# Interface edits in a nanobody against a ubiquinol-cytochrome c chaperone domain-containing protein

Target sequence, from Alphaproteobacteria: MPWSLKPLADLLPWGGPWGSGAPQADDLYDAIMAQARLPIYYQRLGVPDTLNGRFVMLSLHLFAVLHRLKEAGGQDAAKTRTAPQTMARATAQALSDRFAADMETVLREIGTGDLAVPKKVRKLVAQGASLLEGYERAVAAGGDALEVAIADALPLDASPARAASAQLTPYMSQVLQDLSAQPLEAICKGRIRFPELSSA

Starting nanobody (VHH): QVQLVESGGGLVQPGGSLRLSCAASRSVSSFFYVGWYRQAPGKERESVASHFRRRPPQYADSVKGRFTISRDNAKNTVYLQMNSLKPEDTAVYYCTTFPGLFSPFSWGQGTQVTVSS

A model of the two together, with the target as the first chain:
């Protein structure tokens, strides 16, 4: 898959600069993160306001946008690419780089020792990659696969996880549909729209 | 954790103005998110105004053009300026924040706003 998080793992502190990607993706990244951190998920939809619950919500919204950019980015094997395809690929890489940099920031914020940070960042990035791959398979499979994947990712017991996922899945399906319909150039500039959440 | 204390609520006539204050125990300049929510009796808590990082402030449609969120870094305080108040603005108003992208939400205790003749 052309948009795997594999390049993200290679950008860990040993081998690459954090946040050195395209500055134009900063507005898009902030739009994604602002939507993913809305209080409604934690107050009404049953997502735990814990590090893991916040990570799941951030990863899920990041997935939706990366999925849209993958759709626009063309084949990995292609020898030449259009300007929009190049923009989509550069934007996806910049988002992934920003997410990895934020993993380091959060680990330091919660008091992780400086010597342990690189290993724990690598572990969180691998967890994010695994979630994104699972969501890609679930979207491709159709049916209730996305609902199952979201429930499995939530840090909850089985029954409350299924309940939260049952509310999140229609919303995420609408996010994917809406992003598919929005112009690529607007998305890359951070001018994206997310659906409103219904009152529960 | 960040402690938040709201003040500035009270009784006001329709068309009047109030400014709510939210005093924070830490610097508000570093907060990723500041927000004002309200809850009327028998209703769910709803977003009124919010500000995430360097993005433009966001407002509920029902308050656009009448309410303004702002920060005063020198006083570690977030404000909600409420103009042209209507009876439907009657609610307990809460401020909320998270200082970092993965930080938990902090909530204040709320301040009552009553708009009545």
């Amino acid at each position: 898959m052309p948009w795997s998080l594999k390049p993200l793992a290679d950008l860990l502190p040993w081998g690459g600069p954090w946040g050195s990607g395209a500055p134009q993706a900063d507005d898009l990244y902030d739009a994604i993160m602002a939507q993913a951190r809305l209080p409604i998920y934690y107050q009404r939809l049953g997502v735990p306001d814990t590090l893991n619950g916040r990570f799941v919500m951030l990863s899920l919204h990041l997935f939706a946008v990366l999925h849209r950019l993958k759709e626009a980015g063309g084949q990995d094997a292609a020898k030449t690419r259009t300007a929009p395809q190049t923009m989509a690929r550069a934007t996806a890489q910049a988002l992934s780089d920003r997410f990895a940099a934020d993993m380091e920031t959060v680990l330091r914020e919660i008091g992780t020792g400086d010597l342990a940070v690189p290993k724990k960042v690598r572990k969180l990035v691998a967890q994010g990659a695994s979630l994104l791959e699972g969501y890609e398979r679930a979207v491709a499979a159709g049916g209730d696969a996305l609902e199952v994947a979201i429930a499995d990712a939530l840090p909850l017991d089985a029954s409350p996880a299924r309940a939260a996922s049952a509310q999140l899945t229609p919303y995420m399906s609408q996010v994917l549909q809406d992003l598919s319909a929005q112009p690529l150039e607007a998305i890359c500039k951070g001018r994206i729209r997310f659906p409103e959440l219904s009152s529960a | 954790q960040v402690q938040l204390v709201e003040s500035g609520g009270g009784l006001v006539q329709p068309g009047g103005s109030l400014r709510l204050s939210c005093a924070a125990s830490r610097s508000v300049s570093s907060f990723f998110y500041v927000g004002w929510y309200r809850q009327a009796p028998g209703k769910e808590r709803e977003s009124v105004a919010s500000h995430f990082r360097r993005r433009p402030p966001q407002y509920a449609d029902s308050v656009k053009g009448r309410f303004t969120i702002s920060r005063d870094n020198a006083k570690n305080t977030v404000y909600l300026q409420m103009n042209s108040l209507k009876p439907e603005d009657t609610a307990v108003y809460y401020c909320t924040t998270f200082p970092g992208l993965f930080s938990p939400f902090s909530w204040g205790q709320g301040t009552q706003v009553t708009v009545s003749s």

The site was largely helical. It included a hydrophobic patch (target Met33, Leu51, Phe55, Leu58 and Val106), the acidic Asp30 and Asp102, and a stretch from Arg37 to Arg44. The starting binder met it with CDR2, CDR3 and framework residues. Numbering is sequential along each chain and follows no antibody scheme.

All structures and binding effects came from computation rather than measurement. Each candidate was made from the best design so far, the parent, and its edits were kept only where stated.

## CDR3 and the neighbouring CDR loops

Following Phe98→Leu/Gly100→Arg/Leu101→Ile/Phe105→Tyr, predicted binding was essentially unaltered. Binder Arg100 formed a salt bridge with target Glu109, and Ile101 still lay against target Met33 and Leu58, while Tyr105 lost the backbone hydrogen bond to target Asp49. Gains and losses may have cancelled.

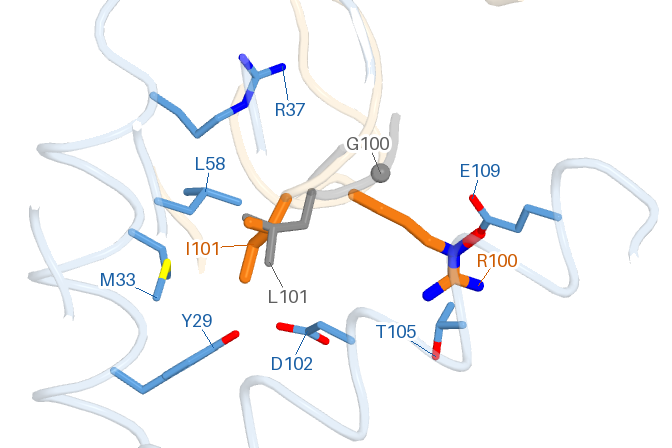
Leu101→Ile and Gly100→Arg near target Met33, Leu58 and Glu109, with old side chains gray, new ones orange and target residues blue. Only one of the repeated predictions is pictured each time, with dashes for its possible hydrogen bonds; the text counts only contacts that most of the models share.

The modelled interaction of the Arg55→Ser/Pro99→Gly candidate was far weaker than the parent's. Binder Arg55 had rested on target Asp30 and Ala31, which the short serine hardly reached. Binder position 99 made no stable contact in either form, but glycine may have loosened CDR3, where Phe105 lost its bond to target Asp49.

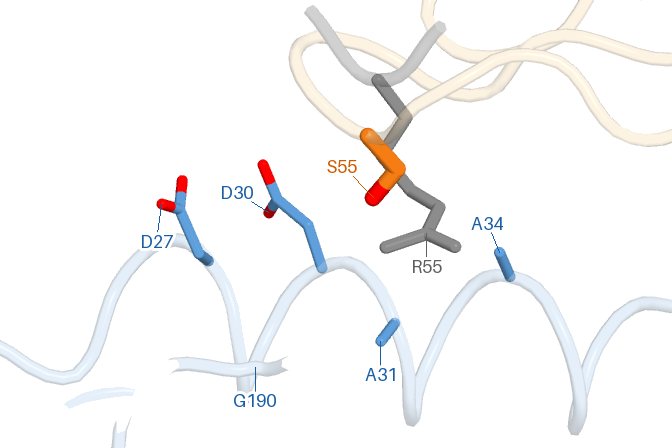
Arg55→Ser beside target Asp30 and Ala31.

For Phe52→Gly/Arg53→Gly/Arg54→Thr/Pro104→Ile, computed affinity fell sharply. In the parent, Phe52 covered target Asp30, Met33 and Ala34, Arg53 paired with target Asp30, and Pro104 leaned on target Arg54. The candidate could not be placed reliably, so stripping away these side chains was only a plausible cause.

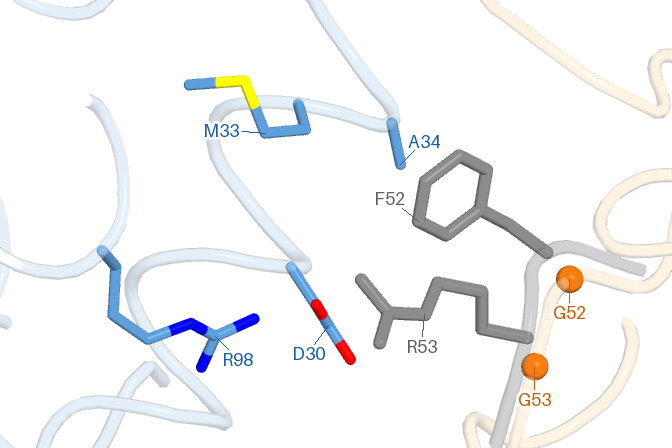
Phe52→Gly and Arg53→Gly laid onto the parent's pose, near target Asp30, Met33, Ala34 and Arg98.

With Phe52→Ile alone, the binder was predicted to hold the target far more loosely. No dependable binding geometry emerged. Because isoleucine is also hydrophobic, the flat ring's fit against target Asp30, Met33 and Ala34, or its support of CDR2, probably mattered more than hydrophobicity alone.

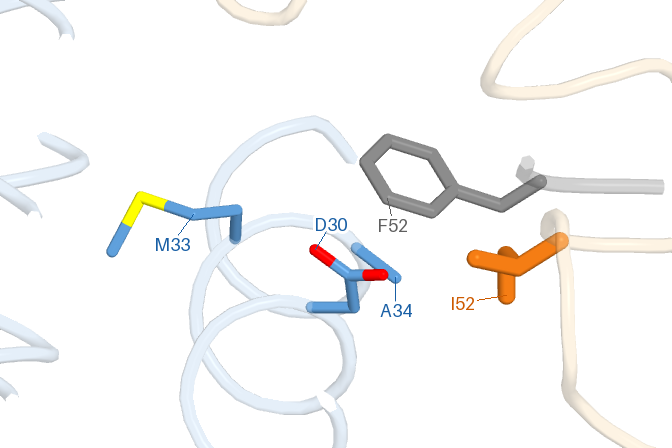
Phe52→Ile with target Asp30, Met33 and Ala34.

The binder bearing Leu101→Ile/Phe102→His was modelled to bind far worse than the parent. His102 gained a hydrogen bond to target Asp102 but gave up the phenylalanine's packing against target Leu51, Phe55 and Leu58. Ile101 also lost contact with that Leu58. The polar bond apparently could not compensate for uncovering the hydrophobic patch.

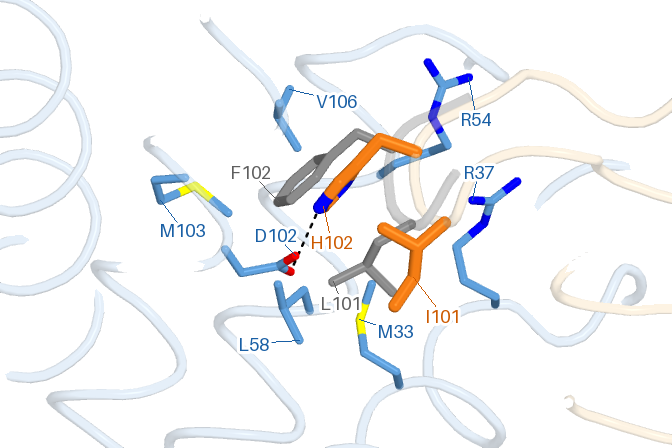
Phe102→His and Leu101→Ile among target Met33, Leu58, Asp102 and Val106.

Tyr33→Met/Pro99→Arg/Leu101→Phe/Ser103→Asn was expected to leave binding much as it was. Binder Phe101 spread across target Met33, Ala36, Arg37, Arg54 and Leu58, and Asn103 kept the backbone hydrogen bond to target Arg37. The other edited residues made no lasting contact. Broader packing thus brought no net gain in this combination.

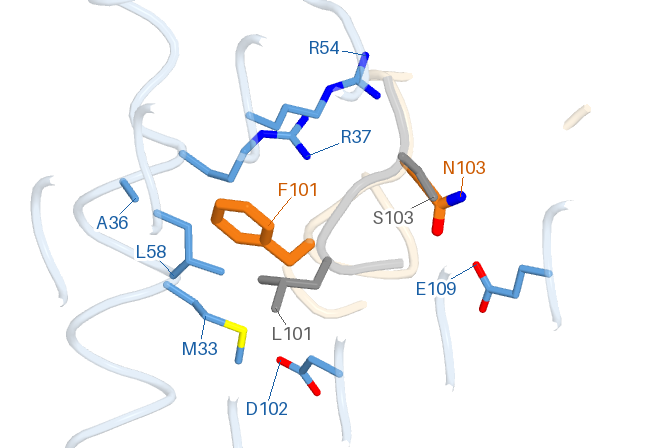
Leu101→Phe and Ser103→Asn near target Met33, Ala36, Arg37 and Leu58.

## CDR3 along target Arg37 and Asp49

Following Phe105→Thr, predicted binding was enhanced, and this candidate became the parent. Threonine gave up the ring's packing against target Arg37 and Tyr42 and hydrogen-bonded to Arg37 instead, while retaining contact with target Pro39 and the backbone bond to Asp49. Binder Tyr33 also settled against Pro39. A small hydroxyl-bearing side chain seemed to suit this partly charged surface.

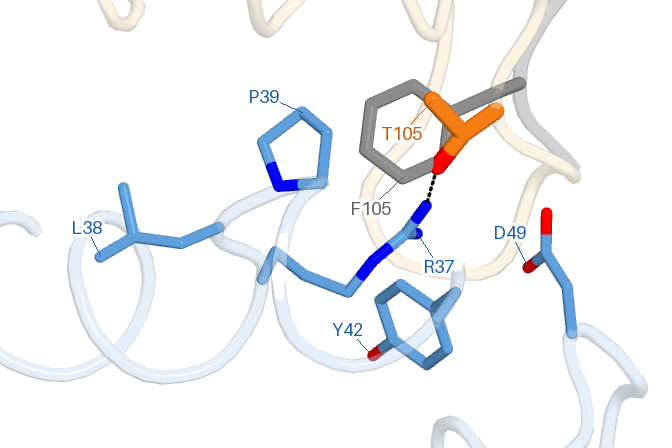
Phe105→Thr beside target Arg37, Pro39, Tyr42 and Asp49.

The modelled interaction of the Gln58→Glu/Leu101→Pro/Ser103→Gly/Thr105→Phe candidate lost strength against the parent. Restoring phenylalanine removed that position's hydrogen bonds to target Arg37 and Asp49, and binder Pro101 fell short of target Leu58. Either loss could have contributed. Binder Gly103 kept its backbone bond, and Glu58 had no stable contact.

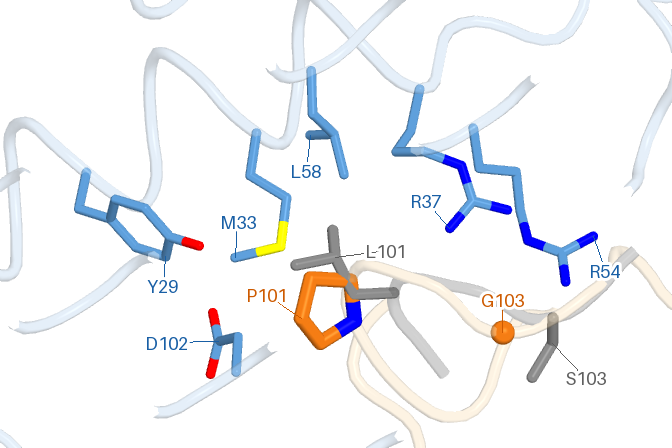
Leu101→Pro and Ser103→Gly near target Met33, Arg37, Leu58 and Asp102.

## The CDR3 tip and the hydrophobic patch

For Leu101→Lys/Phe102→Trp, computed affinity rose, and both edits were carried forward. Trp102 kept the phenylalanine's hydrophobic contacts, extended to target Met33 and Arg54, and hydrogen-bonded to target Asp102. Its indole offered both a broad nonpolar face and an NH donor. Lys101 still lay along target Met33 and formed salt bridges with target Asp30 and Asp102, despite the like charge of target Arg98 nearby. Both residues seemed suited to a hydrophobic patch with acidic borders, although their contributions were not separated.

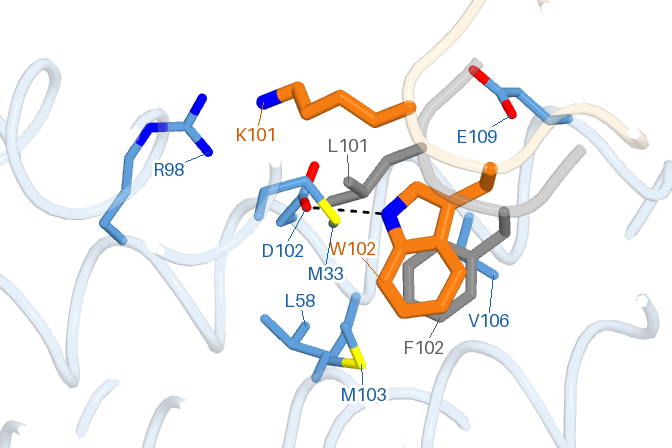
Phe102→Trp and Leu101→Lys among target Met33, Leu58, Arg98, Asp102 and Val106.

With Ser103→Thr, the binder was predicted to hold the target about as tightly as the parent did. The hydrogen bond to target Arg37 persisted. It ran through the backbone, which probably explained why an extra methyl group mattered little.

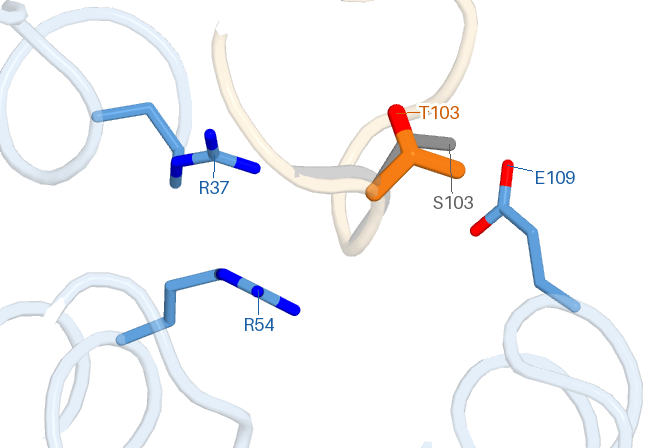
Ser103→Thr near target Arg37, Arg54 and Glu109.

The binder bearing Trp102→Asp was modelled to bind far worse than the parent. The new aspartate made no stable contact, and the nanobody adopted a different pose. A short carboxylate presumably could neither cover the hydrophobic patch nor sit comfortably beside the target's own Asp102.

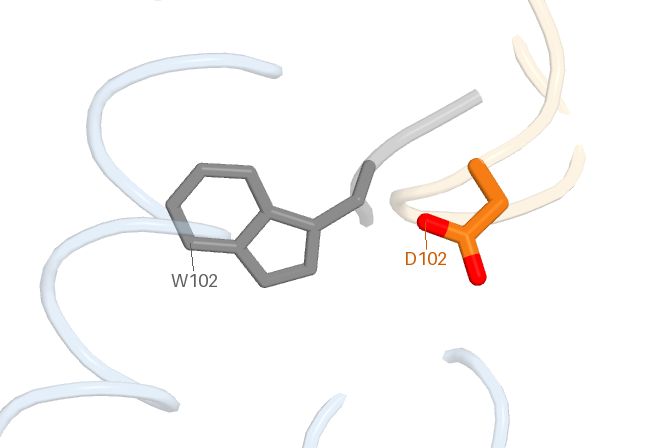
Trp102→Asp, with the parent laid onto the new pose and no target residue close enough to draw.

## The flanks around target Ala34 and Pro39

Phe52→Ile/Arg55→Lys/Phe98→Met/Pro104→Arg was expected to weaken binding greatly. Binder Ile52 retained target Ala34 but lost Leu38, Lys55 no longer rested on target Ala31, and Arg104 only grazed target Arg54, where proline had packed. Met98 added contact with target Pro39. The result echoed the earlier isolated Phe52→Ile edit, although the other changes may have contributed.

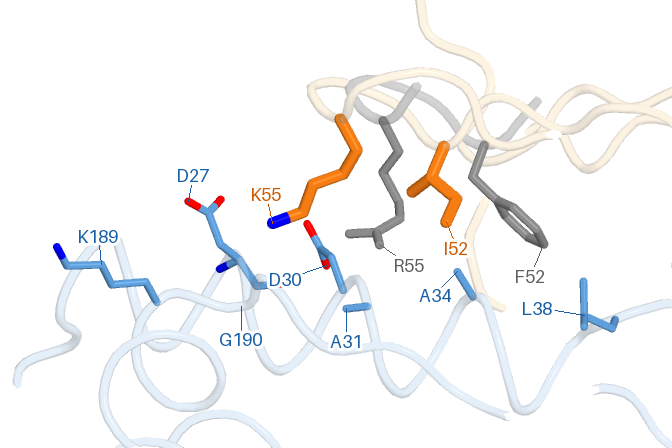
Arg55→Lys and Phe52→Ile near target Asp27, Ala31, Ala34 and Leu38.

Following Thr96→Asp, predicted binding was reduced. Both residues only brushed the target, but binder Trp107 lost its packing against target Pro39, and binder Tyr37 lost a hydrogen bond to the backbone of target Ile40. The added charge may have acted indirectly, by disturbing these framework residues.

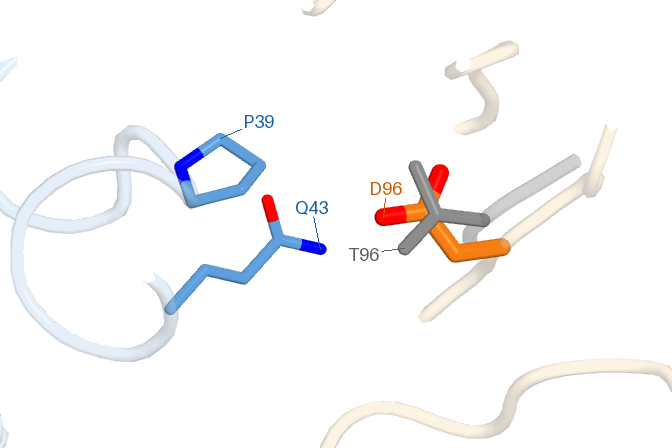
Thr96→Asp near target Pro39 and Gln43.

The modelled interaction of the Phe32→Arg candidate was weaker than the parent's. Arginine exchanged packing against target Met33 for a salt bridge with target Asp30, while binder Lys101 lost its own bridge to that aspartate. The edit therefore appeared to sacrifice an aromatic ring merely to reassign an existing charge pair.

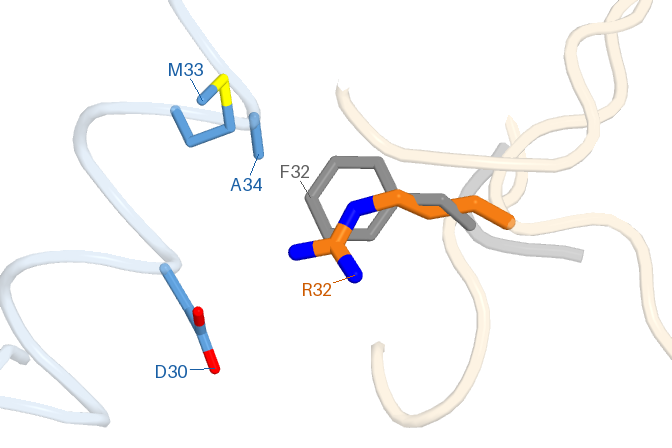
Phe32→Arg beside target Asp30, Met33 and Ala34.

For Phe32→Tyr/Pro57→Ile/Gln58→Glu/Phe98→Leu, computed affinity increased, and the candidate became the parent. Tyr32 kept a ring but traded packing against target Met33 for a hydrogen bond to the backbone of target Ala34. Leu98 stayed against target Arg37, now joined by binder Phe52, while Ile57 and Glu58 made no lasting contact. In the framework, Tyr37 gained packing against target Ile40 and Arg45 a backbone bond to target Arg44. Together these gains seemingly outweighed the lost links from Lys101 to target Asp30 and from binder Thr105 to target Arg37.

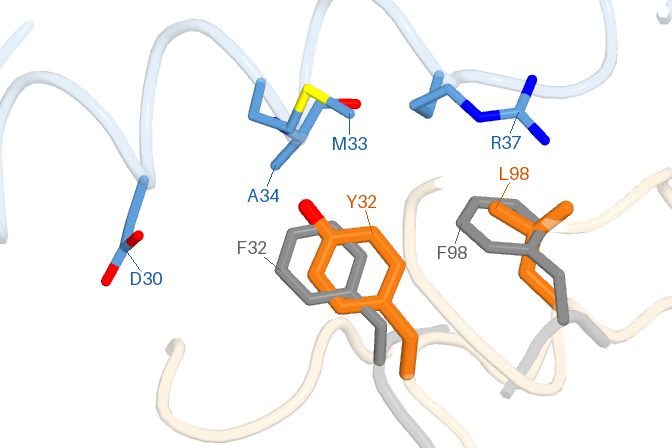
Phe32→Tyr and Phe98→Leu near target Asp30, Met33, Ala34 and Arg37.

The binder bearing Tyr32→Phe/Lys101→Ala/Trp102→Phe/Ser103→Gly was modelled to bind far worse than the parent. Phe102 still covered much of the hydrophobic patch, but both the lysine's salt bridge and the tryptophan's hydrogen bond to target Asp102 disappeared, as did the tyrosine's bond to target Ala34. The remaining packing apparently could not replace these polar contacts.

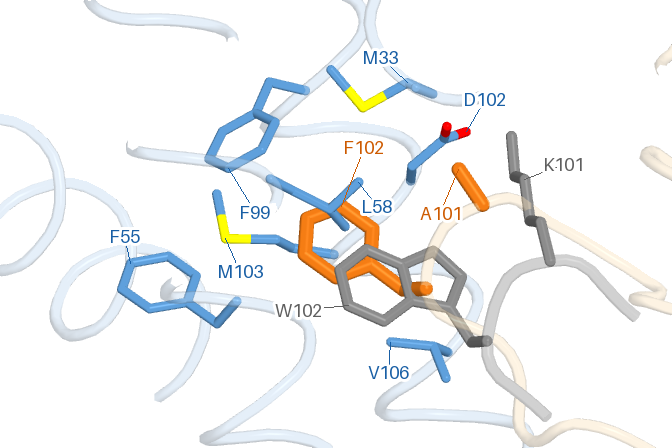
Trp102→Phe and Lys101→Ala among target Met33, Phe55, Leu58, Asp102 and Val106.

## The whole interface

The best design combined Phe32→Tyr/Pro57→Ile/Gln58→Glu/Phe98→Leu/Leu101→Lys/Phe102→Trp/Phe105→Thr. It was predicted to bind far better than the starting nanobody, with a confidently modelled interface.

Final sequence: QVQLVESGGGLVQPGGSLRLSCAASRSVSSFYYVGWYRQAPGKERESVASHFRRRPIEYADSVKGRFTISRDNAKNTVYLQMNSLKPEDTAVYYCTTLPGKWSPTSWGQGTQVTVSS

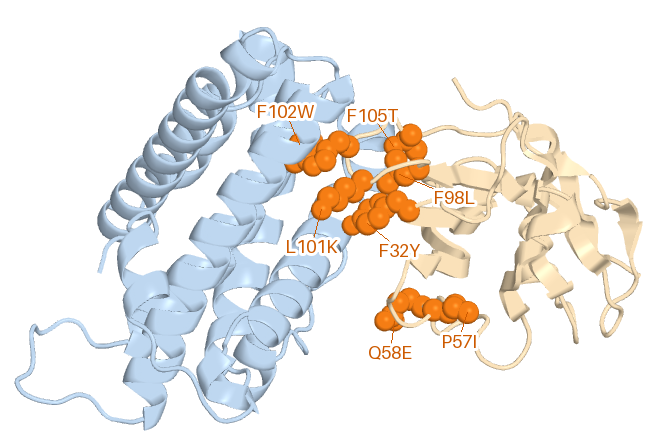
The final complex, with the target pale blue, the binder pale orange and side chains that differ from the start as orange spheres.

The predictions favored a large aromatic residue at binder position 102 over the hydrophobic patch, best as tryptophan paired with Lys101 so that both engaged target Asp102. They also favored phenylalanine at binder position 52, a small polar threonine at 105 and an aromatic ring at 32. Binder position 103 bonded through its backbone and tolerated threonine, while framework Tyr37, Glu44, Arg45 and Trp107 held the target from Pro39 to Arg44.

The predictions disfavored aspartate at binder positions 96 and 102, isoleucine at 52, arginine at 32, and combinations that trimmed the contacting side chains of CDR2. New polar bonds tended to accompany better predicted binding only when the hydrophobic patch stayed covered and the aromatic rings at binder positions 32 and 52 remained.